The binder covers a patch of a Flavobacteriaceae dihydroorotase that is built from strands, loops and short stretches of helix. Charged side chains, many of them basic, surround a few exposed hydrophobic ones. The binder itself is a 65-residue miniprotein with four helices.

Target sequence: MKNLILAILFLIGITQSNSQENKYLPKQKIQVGVIMKIGHPEARIYNYIDFPRSNFIIKRGGIIDYKRIPGTKVVIVGVEDKKNGTRLVRIKRADGGRFFGSHPSVIANLEKALSSGELQII

Starting binder sequence: SYEDFFRQNNLKAYFEIMEDEYEPENGRYSERAVRRFLRDRRDDFEDEDFRDLLDDADRYARRHQ

Here is the predicted structure of the unmutated complex.
Amino acid sequence: MKNLILAILFLIGITQSNSQENKYLPKQKIQVGVIMKIGHPEARIYNYIDFPRSNFIIKRGGIIDYKRIPGTKVVIVGVEDKKNGTRLVRIKRADGGRFFGSHPSVIANLEKALSSGELQII
Amino acid sequence: SYEDFFRQNNLKAYFEIMEDEYEPENGRYSERAVRRFLRDRRDDFEDEDFRDLLDDADRYARRHQ
């Protein structure tokens, strides 16, 4: 007899718990140097990533093109913990470029951006 | 309220930082508190953007007195 039937039942049990992957990432895995991806906002605009105002982008010679934002890889360059345990992160583009060609970094509410899909773990 | 000011400027995460650092009086933040918060974080902004944000905070206060 092989333990084949037991191995199959064990594997089935493991697969039952895969439904919540992105919602439960441990805080200790989110630190400076972590690479993430910008997703799509649930609303018309990004609510949890503080992109600069349109006029700030234009004044610095940038191009307002939110259609290019989804899929952008970013790196965490700073972390700030609030007293309630919520984390804010400063992110830069992983390719060294500037958001909209104008702004090198922005801050985001990490937990809300992850839960809304505005940021995604790669 | 000044929460709306931060929202209009796409500074929602900054408002969360302000809530953590500053206690409101009677459920509100004064212009003085908002300007102090922004000055404490001036290095996060380019000089012209920072100046415009301070001017916008003052303009917001005048419209909502």

In the starting complex, binder helix 2 runs from the target loop bearing Asp50, across Ile107 and Leu88, to Lys82 and Lys83. Helix 3 forms salt bridges with target Glu80 and Arg90, while helix 4 covers target Phe56 and the nearby Arg53 and Lys59. All structures are computed, and each change in binding reflects how a prediction model rates the interface, with nothing measured. Every variant is made from, and compared with, the parent sequence, meaning the best design up to that point.

## Position 49 in helix 4

The swap D49I is predicted to destabilize the complex severely. Binder Asp49 lies against target Phe56 and hydrogen-bonds to His103, whereas the isoleucine variant cannot be placed reliably on the target. A hydrophobic residue might seem a natural neighbor for phenylalanine, but isoleucine cannot make the side-chain hydrogen bond, and its branched shape may fit poorly. Asp49 stays.

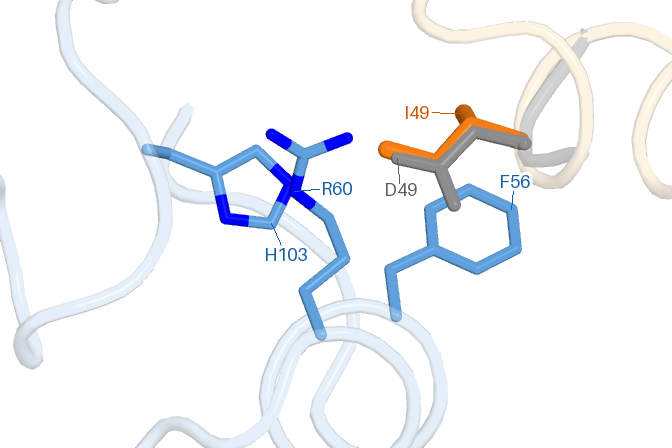
D49I is laid onto the earlier design's pose near target Phe56, Arg60 and His103, with the old side chain gray, the new one orange and target residues blue. In every panel, a dashed line is a polar contact in that particular model; only those that persist from model to model count as bonds in the text.

## Position 12 in helix 2

K12R is predicted to stabilize the complex. Binder Lys12 holds target Asp50 through a backbone hydrogen bond, and arginine keeps this bond while also resting against Asn47. Its long side chain and flat guanidinium group probably cover more of the target loop without giving up the positive charge. The swap enters the parent sequence.

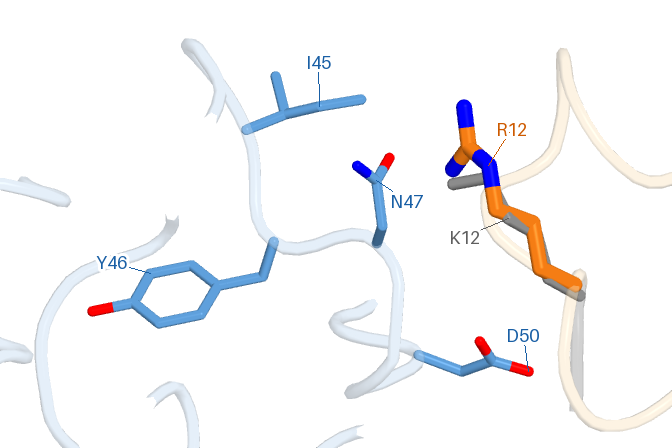
K12R is shown beside target Ile45, Tyr46, Asn47 and Asp50.

## Position 46 before helix 4

With E46K, the prediction is a sharply destabilized complex. Glu46, in a binder loop, lies along target Arg60 and forms a salt bridge with it. The lysine variant has no dependable binding mode, plausibly because it replaces this attraction with repulsion between positive charges. The swap is discarded.

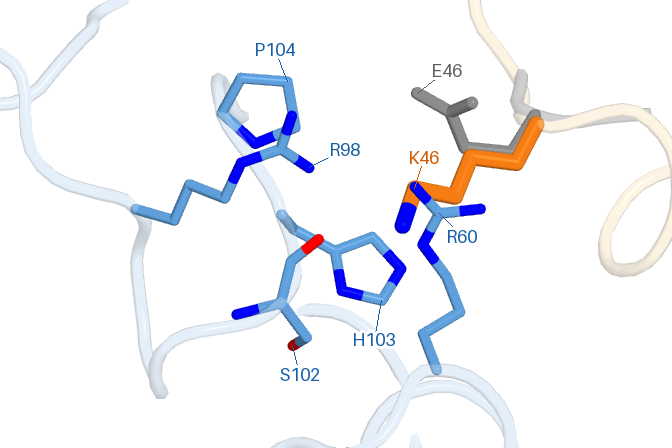
E46K is overlaid on the earlier design's pose, with target Arg60, Arg98, Ser102, His103 and Pro104.

## Histidine at position 12

R12H is predicted to destabilize the complex. Like arginine, the binder's histidine touches target Asn47 and keeps the backbone hydrogen bond to Asp50, so the contacts alone do not explain the loss. Histidine is shorter and mostly neutral, which may suit the neighborhood of an aspartate less well. The parent sequence keeps Arg12.

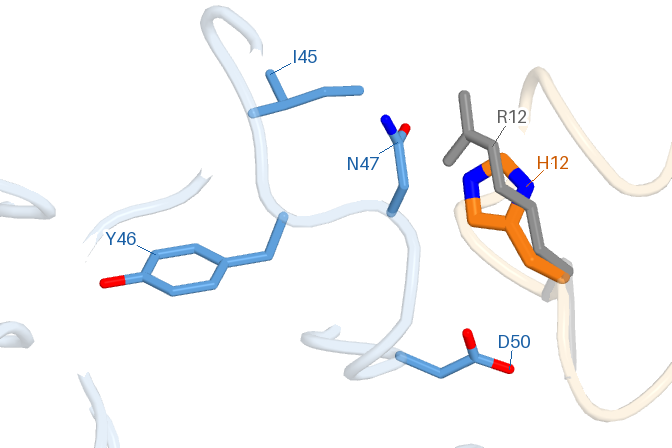
R12H is drawn with target Ile45, Tyr46, Asn47 and Asp50.

## Position 11 before helix 2

A large predicted destabilization follows from L11N. Binder Leu11 only grazes target Asp50, yet with asparagine in this loop the model finds no convincing arrangement of the two proteins. So marginal a contact hardly accounts for the result. Leucine may instead anchor the loop against the binder's core, a job for which a small polar residue is ill suited. Leu11 is retained.

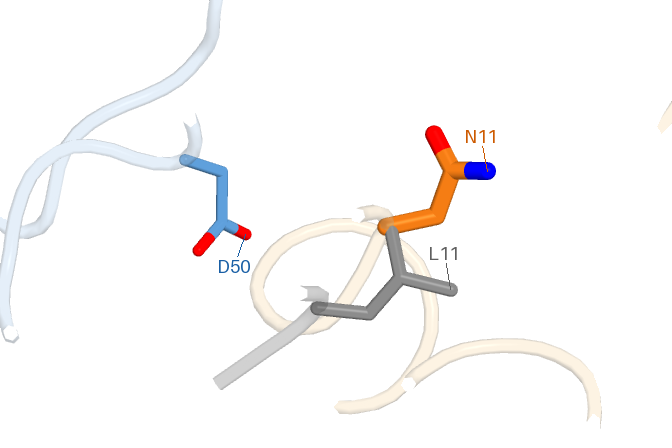
L11N appears next to target Asp50.

## Positions 9 and 16

The double swap N9Y/E16D is predicted to destabilize the complex strongly. In the parent sequence, Asn9 of helix 1 lies against target Arg53 and hydrogen-bonds to it, while Glu16 of helix 2 hydrogen-bonds to target Asn109 and forms a salt bridge with Lys112. The variant's placement is too uncertain to assign new contacts. Tyrosine may be too bulky, or aspartate too short to reach its partners, but the two effects cannot be separated. Neither swap is kept.

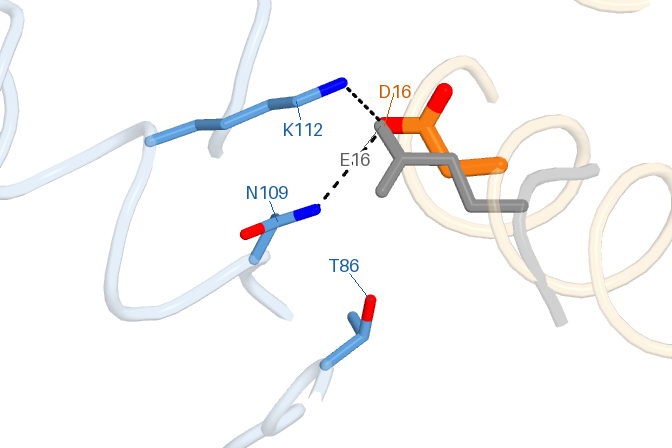
E16D is shown with target Thr86, Asn109 and Lys112.

## Proline at position 46

E46P is predicted to make the complex more stable. The binder gives up its salt bridge to target Arg60, but the proline ring still lies against that residue and also touches His103. Elsewhere, binder Asp20 gains a backbone hydrogen bond to target Lys83, and binder Ile17 loses contact with Lys82.

Proline restricts the backbone and may hold the loop in a shape that fits this surface. Taken with the lysine variant, the result suggests that the position can do without a negative charge but does not tolerate a positive one. Pro46 joins Arg12 in the parent sequence.

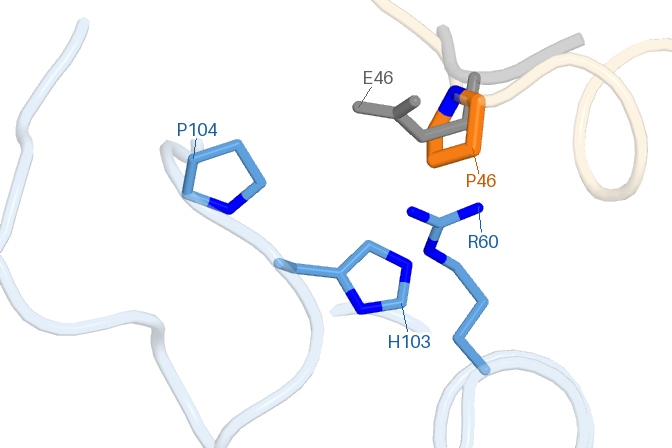
E46P is drawn alongside target Arg60, His103 and Pro104.

## Position 10 after helix 1

For N10Q, the model predicts a much less stable complex. Asn10 sits in a binder loop and only brushes target Asp50, Phe51, Pro52 and Arg53, and the glutamine variant yields no trustworthy docking. These light contacts offer little explanation. Asparagine adopts turn conformations more readily than glutamine, so the extra methylene may disturb the loop or crowd the target. Asn10 remains.

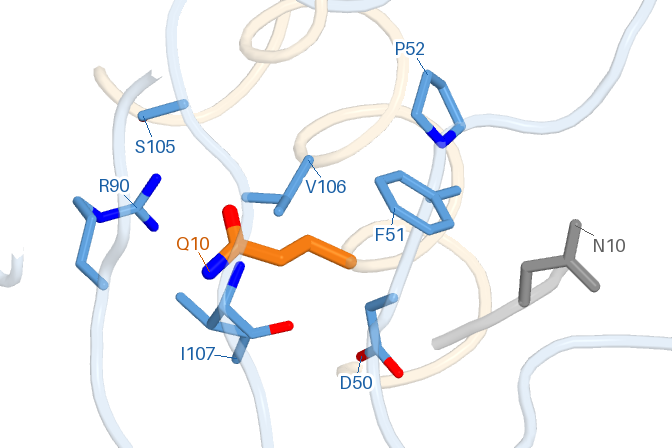
N10Q is superposed on the earlier design's pose, with target Asp50, Phe51, Pro52, Arg90, Ser105, Val106 and Ile107.

## Position 20 in helix 2

The complex is predicted to be destabilized by D20S. Binder Asp20 rests against target Lys82 and Lys83 and is tied to Lys83 by hydrogen bonds involving the backbone of each. Serine loses these bonds and only skims Lys82 and Asn84, although binder Ile17 regains its contact with Lys82. A small neutral side chain seems less able than a carboxylate to hold this lysine-rich stretch. The swap is not adopted.

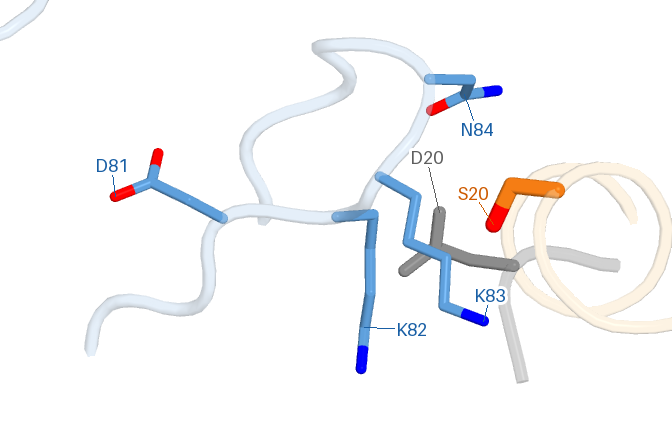
D20S is shown near target Asp81, Lys82, Lys83 and Asn84.

## Position 13 in helix 2

A13D is predicted to destabilize the complex greatly. Binder Ala13 makes a backbone hydrogen bond to target Asp50 and sits against Ile107, while the aspartate variant has no well-defined position on the target. The likely cause is a larger, charged group forced against a hydrophobic surface and close to another carboxylate. Alanine stays.

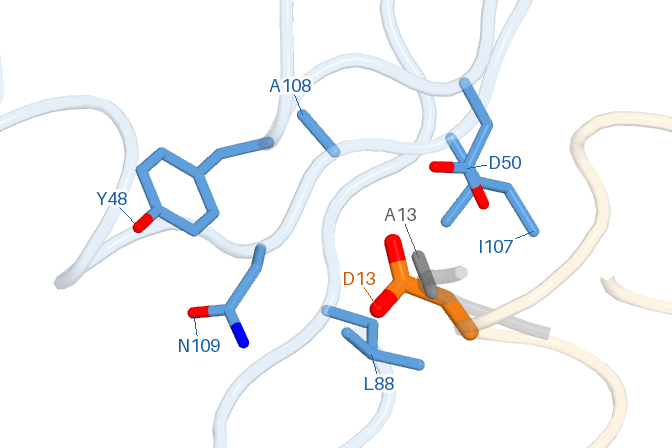
A13D is drawn among target Tyr48, Asp50, Leu88, Ile107, Ala108 and Asn109.

## Alanine at position 12

R12A brings a steep drop in the predicted stability of the complex. The binder's backbone hydrogen bond to target Asp50 survives, but the contact with Asn47 disappears. The original lysine also lacked that contact, so length and positive charge may matter in their own right. This reading fits the milder loss with histidine, which retains some bulk. Arg12 is kept.

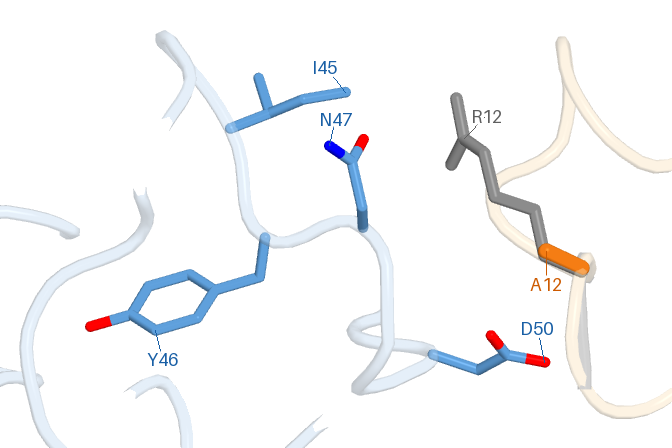
R12A is shown with target Ile45, Tyr46, Asn47 and Asp50.

## Positions 44 and 47

Together, the swaps D44E/D47E are predicted to stabilize the complex. Binder Glu44 in helix 3 keeps the salt bridge that aspartate made with target Arg90, and position 47 in helix 4 has no persistent target contact before or after. The neighboring binder Glu48 now lies against target Lys59. Glutamate has a longer reach than aspartate and is more favorable in helices, either of which could help, but neither swap can be credited alone. Both pass into the parent sequence.

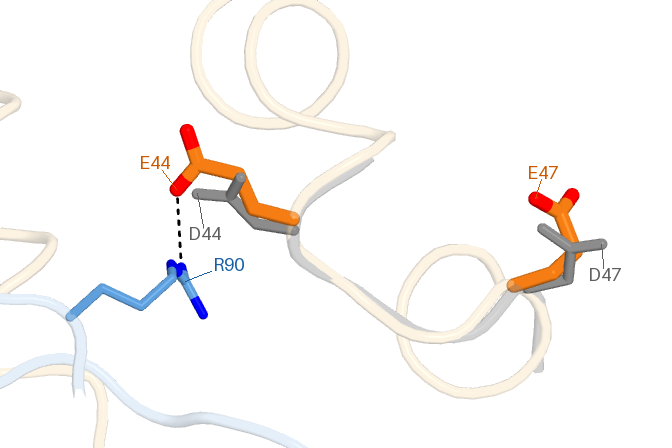
D44E/D47E is shown with target Arg90.

## Positions 20 and 48

D20S/E48R is predicted to leave the complex less stable. Binder Ser20 touches target Lys82 but again loses the hydrogen bonds to Lys83. In helix 4, binder Arg48 hydrogen-bonds to the backbone of target Lys59, a residue that Glu48 simply rested against. D20S was unfavorable by itself in an earlier parent sequence and could explain the loss, leaving the effect of E48R unresolved. Both swaps are dropped.

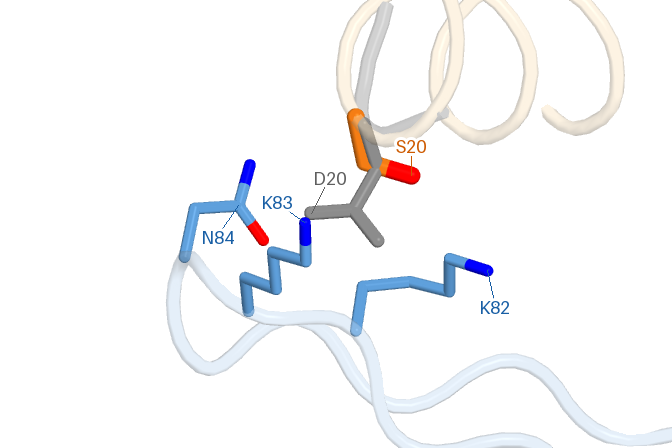
D20S is drawn with target Lys82, Lys83 and Asn84.

## Position 18 in helix 2

The prediction for M18G is a heavy destabilization of the complex. Binder Met18 has no lasting contact with the target, yet the glycine variant cannot be docked with any certainty. Glycine removes a hydrophobic side chain and makes the backbone more flexible, so it probably weakens the helix that carries much of the interface. Met18 is retained.

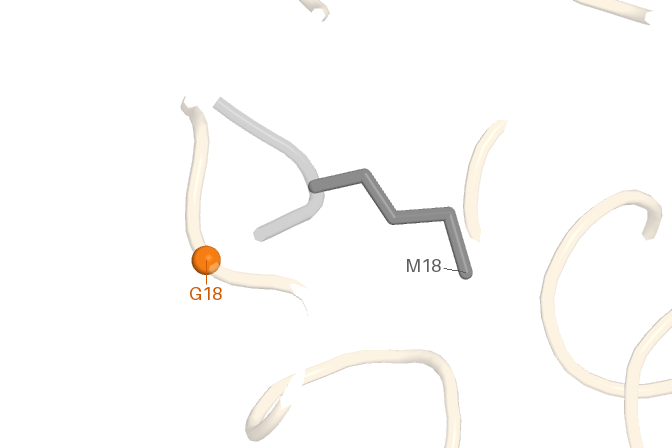
M18G is laid onto the earlier design's pose, with no target residue close enough to be drawn.

## Position 59 in helix 4

R59D leaves the predicted stability of the complex essentially unchanged. Neither arginine nor aspartate at this binder position engages the target consistently, which probably explains why reversing the charge matters so little. The parent sequence keeps Arg59.

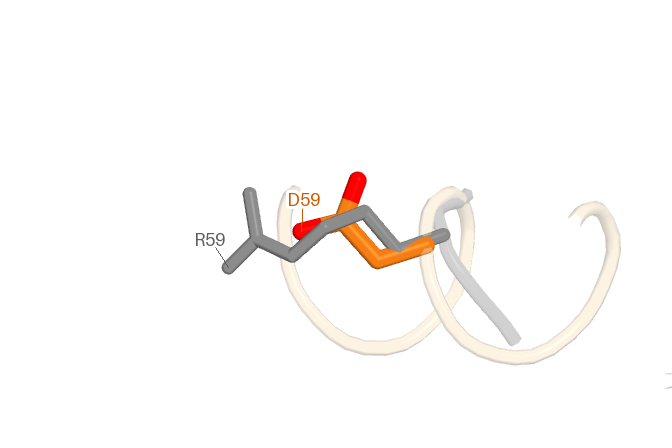
R59D is shown with no target residue near enough to appear.

## Position 40 in helix 3

D40R is predicted neither to stabilize nor to destabilize the complex appreciably. Although the adjacent binder Arg41 pairs with target Glu80, position 40 makes no sustained target contact with either side chain. Its charge appears unimportant to the interface, and Asp40 stays.

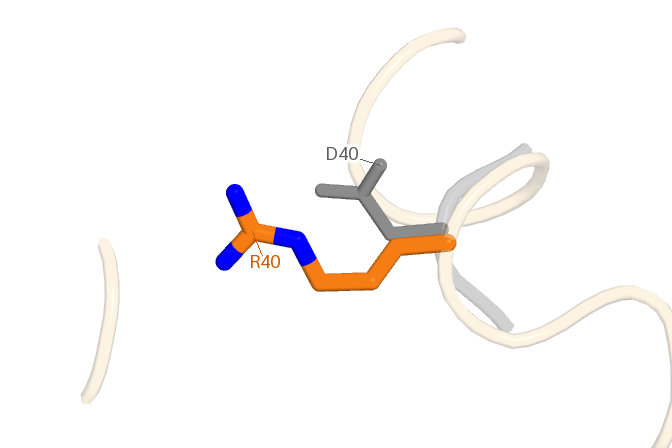
D40R is shown without target residues, as none lies close enough.

## Glutamate at position 46

The reversion P46E has little effect on the predicted stability of the complex. Binder Glu46 restores the salt bridge to target Arg60 but loses proline's contact with His103, and binder Glu48 no longer touches target Lys59. These changes may roughly cancel. Proline's earlier advantage is therefore not evident once D44E/D47E is present, suggesting that it depends on the neighboring residues. Pro46 remains in the parent sequence.

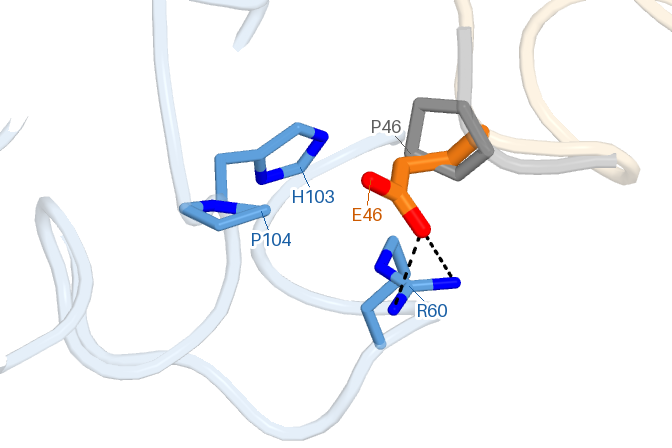
P46E is drawn beside target Arg60, His103 and Pro104.

## The resulting design

The best design overall carries K12R/D44E/E46P/D47E. It is predicted to form a far more stable complex than the starting binder, and its interface is modelled with confidence.

Final binder sequence: SYEDFFRQNNLRAYFEIMEDEYEPENGRYSERAVRRFLRDRRDEFPEEDFRDLLDDADRYARRHQ

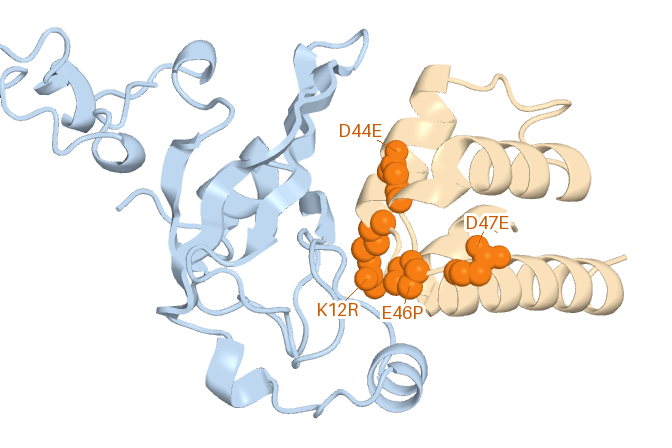
The whole final complex is shown with the target pale blue, the binder pale orange and the side chains that differ from the start as orange spheres.

## What the target asks of a binder

The predictions favor a binder whose helix 2 fits closely against target Asp50 through backbone hydrogen bonds from positions 12 to 14. Position 12 does best with a long, basic side chain, arginine above all, and position 13 with alanine against target Ile107. Further along, Asp20 is preferred to serine beside target Lys82 and Lys83. Binder Tyr14 and Ile17 cover target Ile107 and Leu88, although neither was varied.

Around the target's basic residues, the favored design offers carboxylates: Glu16 to Lys82, Glu44 to Arg90, Asp52 to Lys59 and Asp56 to Arg53. Binder Arg41 supplies the opposite charge for target Glu80. Target Phe56 is covered by binder Asp49, Asp52 and Leu53, with Asp49 also bonding to His103. Position 46 accepts proline or glutamate beside target Arg60.

The predictions argue against a positive charge at binder position 46, a carboxylate at 13, isoleucine at 49, a short side chain at 12, and the combination N9Y/E16D. They also favor keeping Asn10, Leu11 and Met18, which touch the target little or not at all but probably maintain the binder's shape. Positions 40 and 59, by contrast, tolerate a reversal of charge.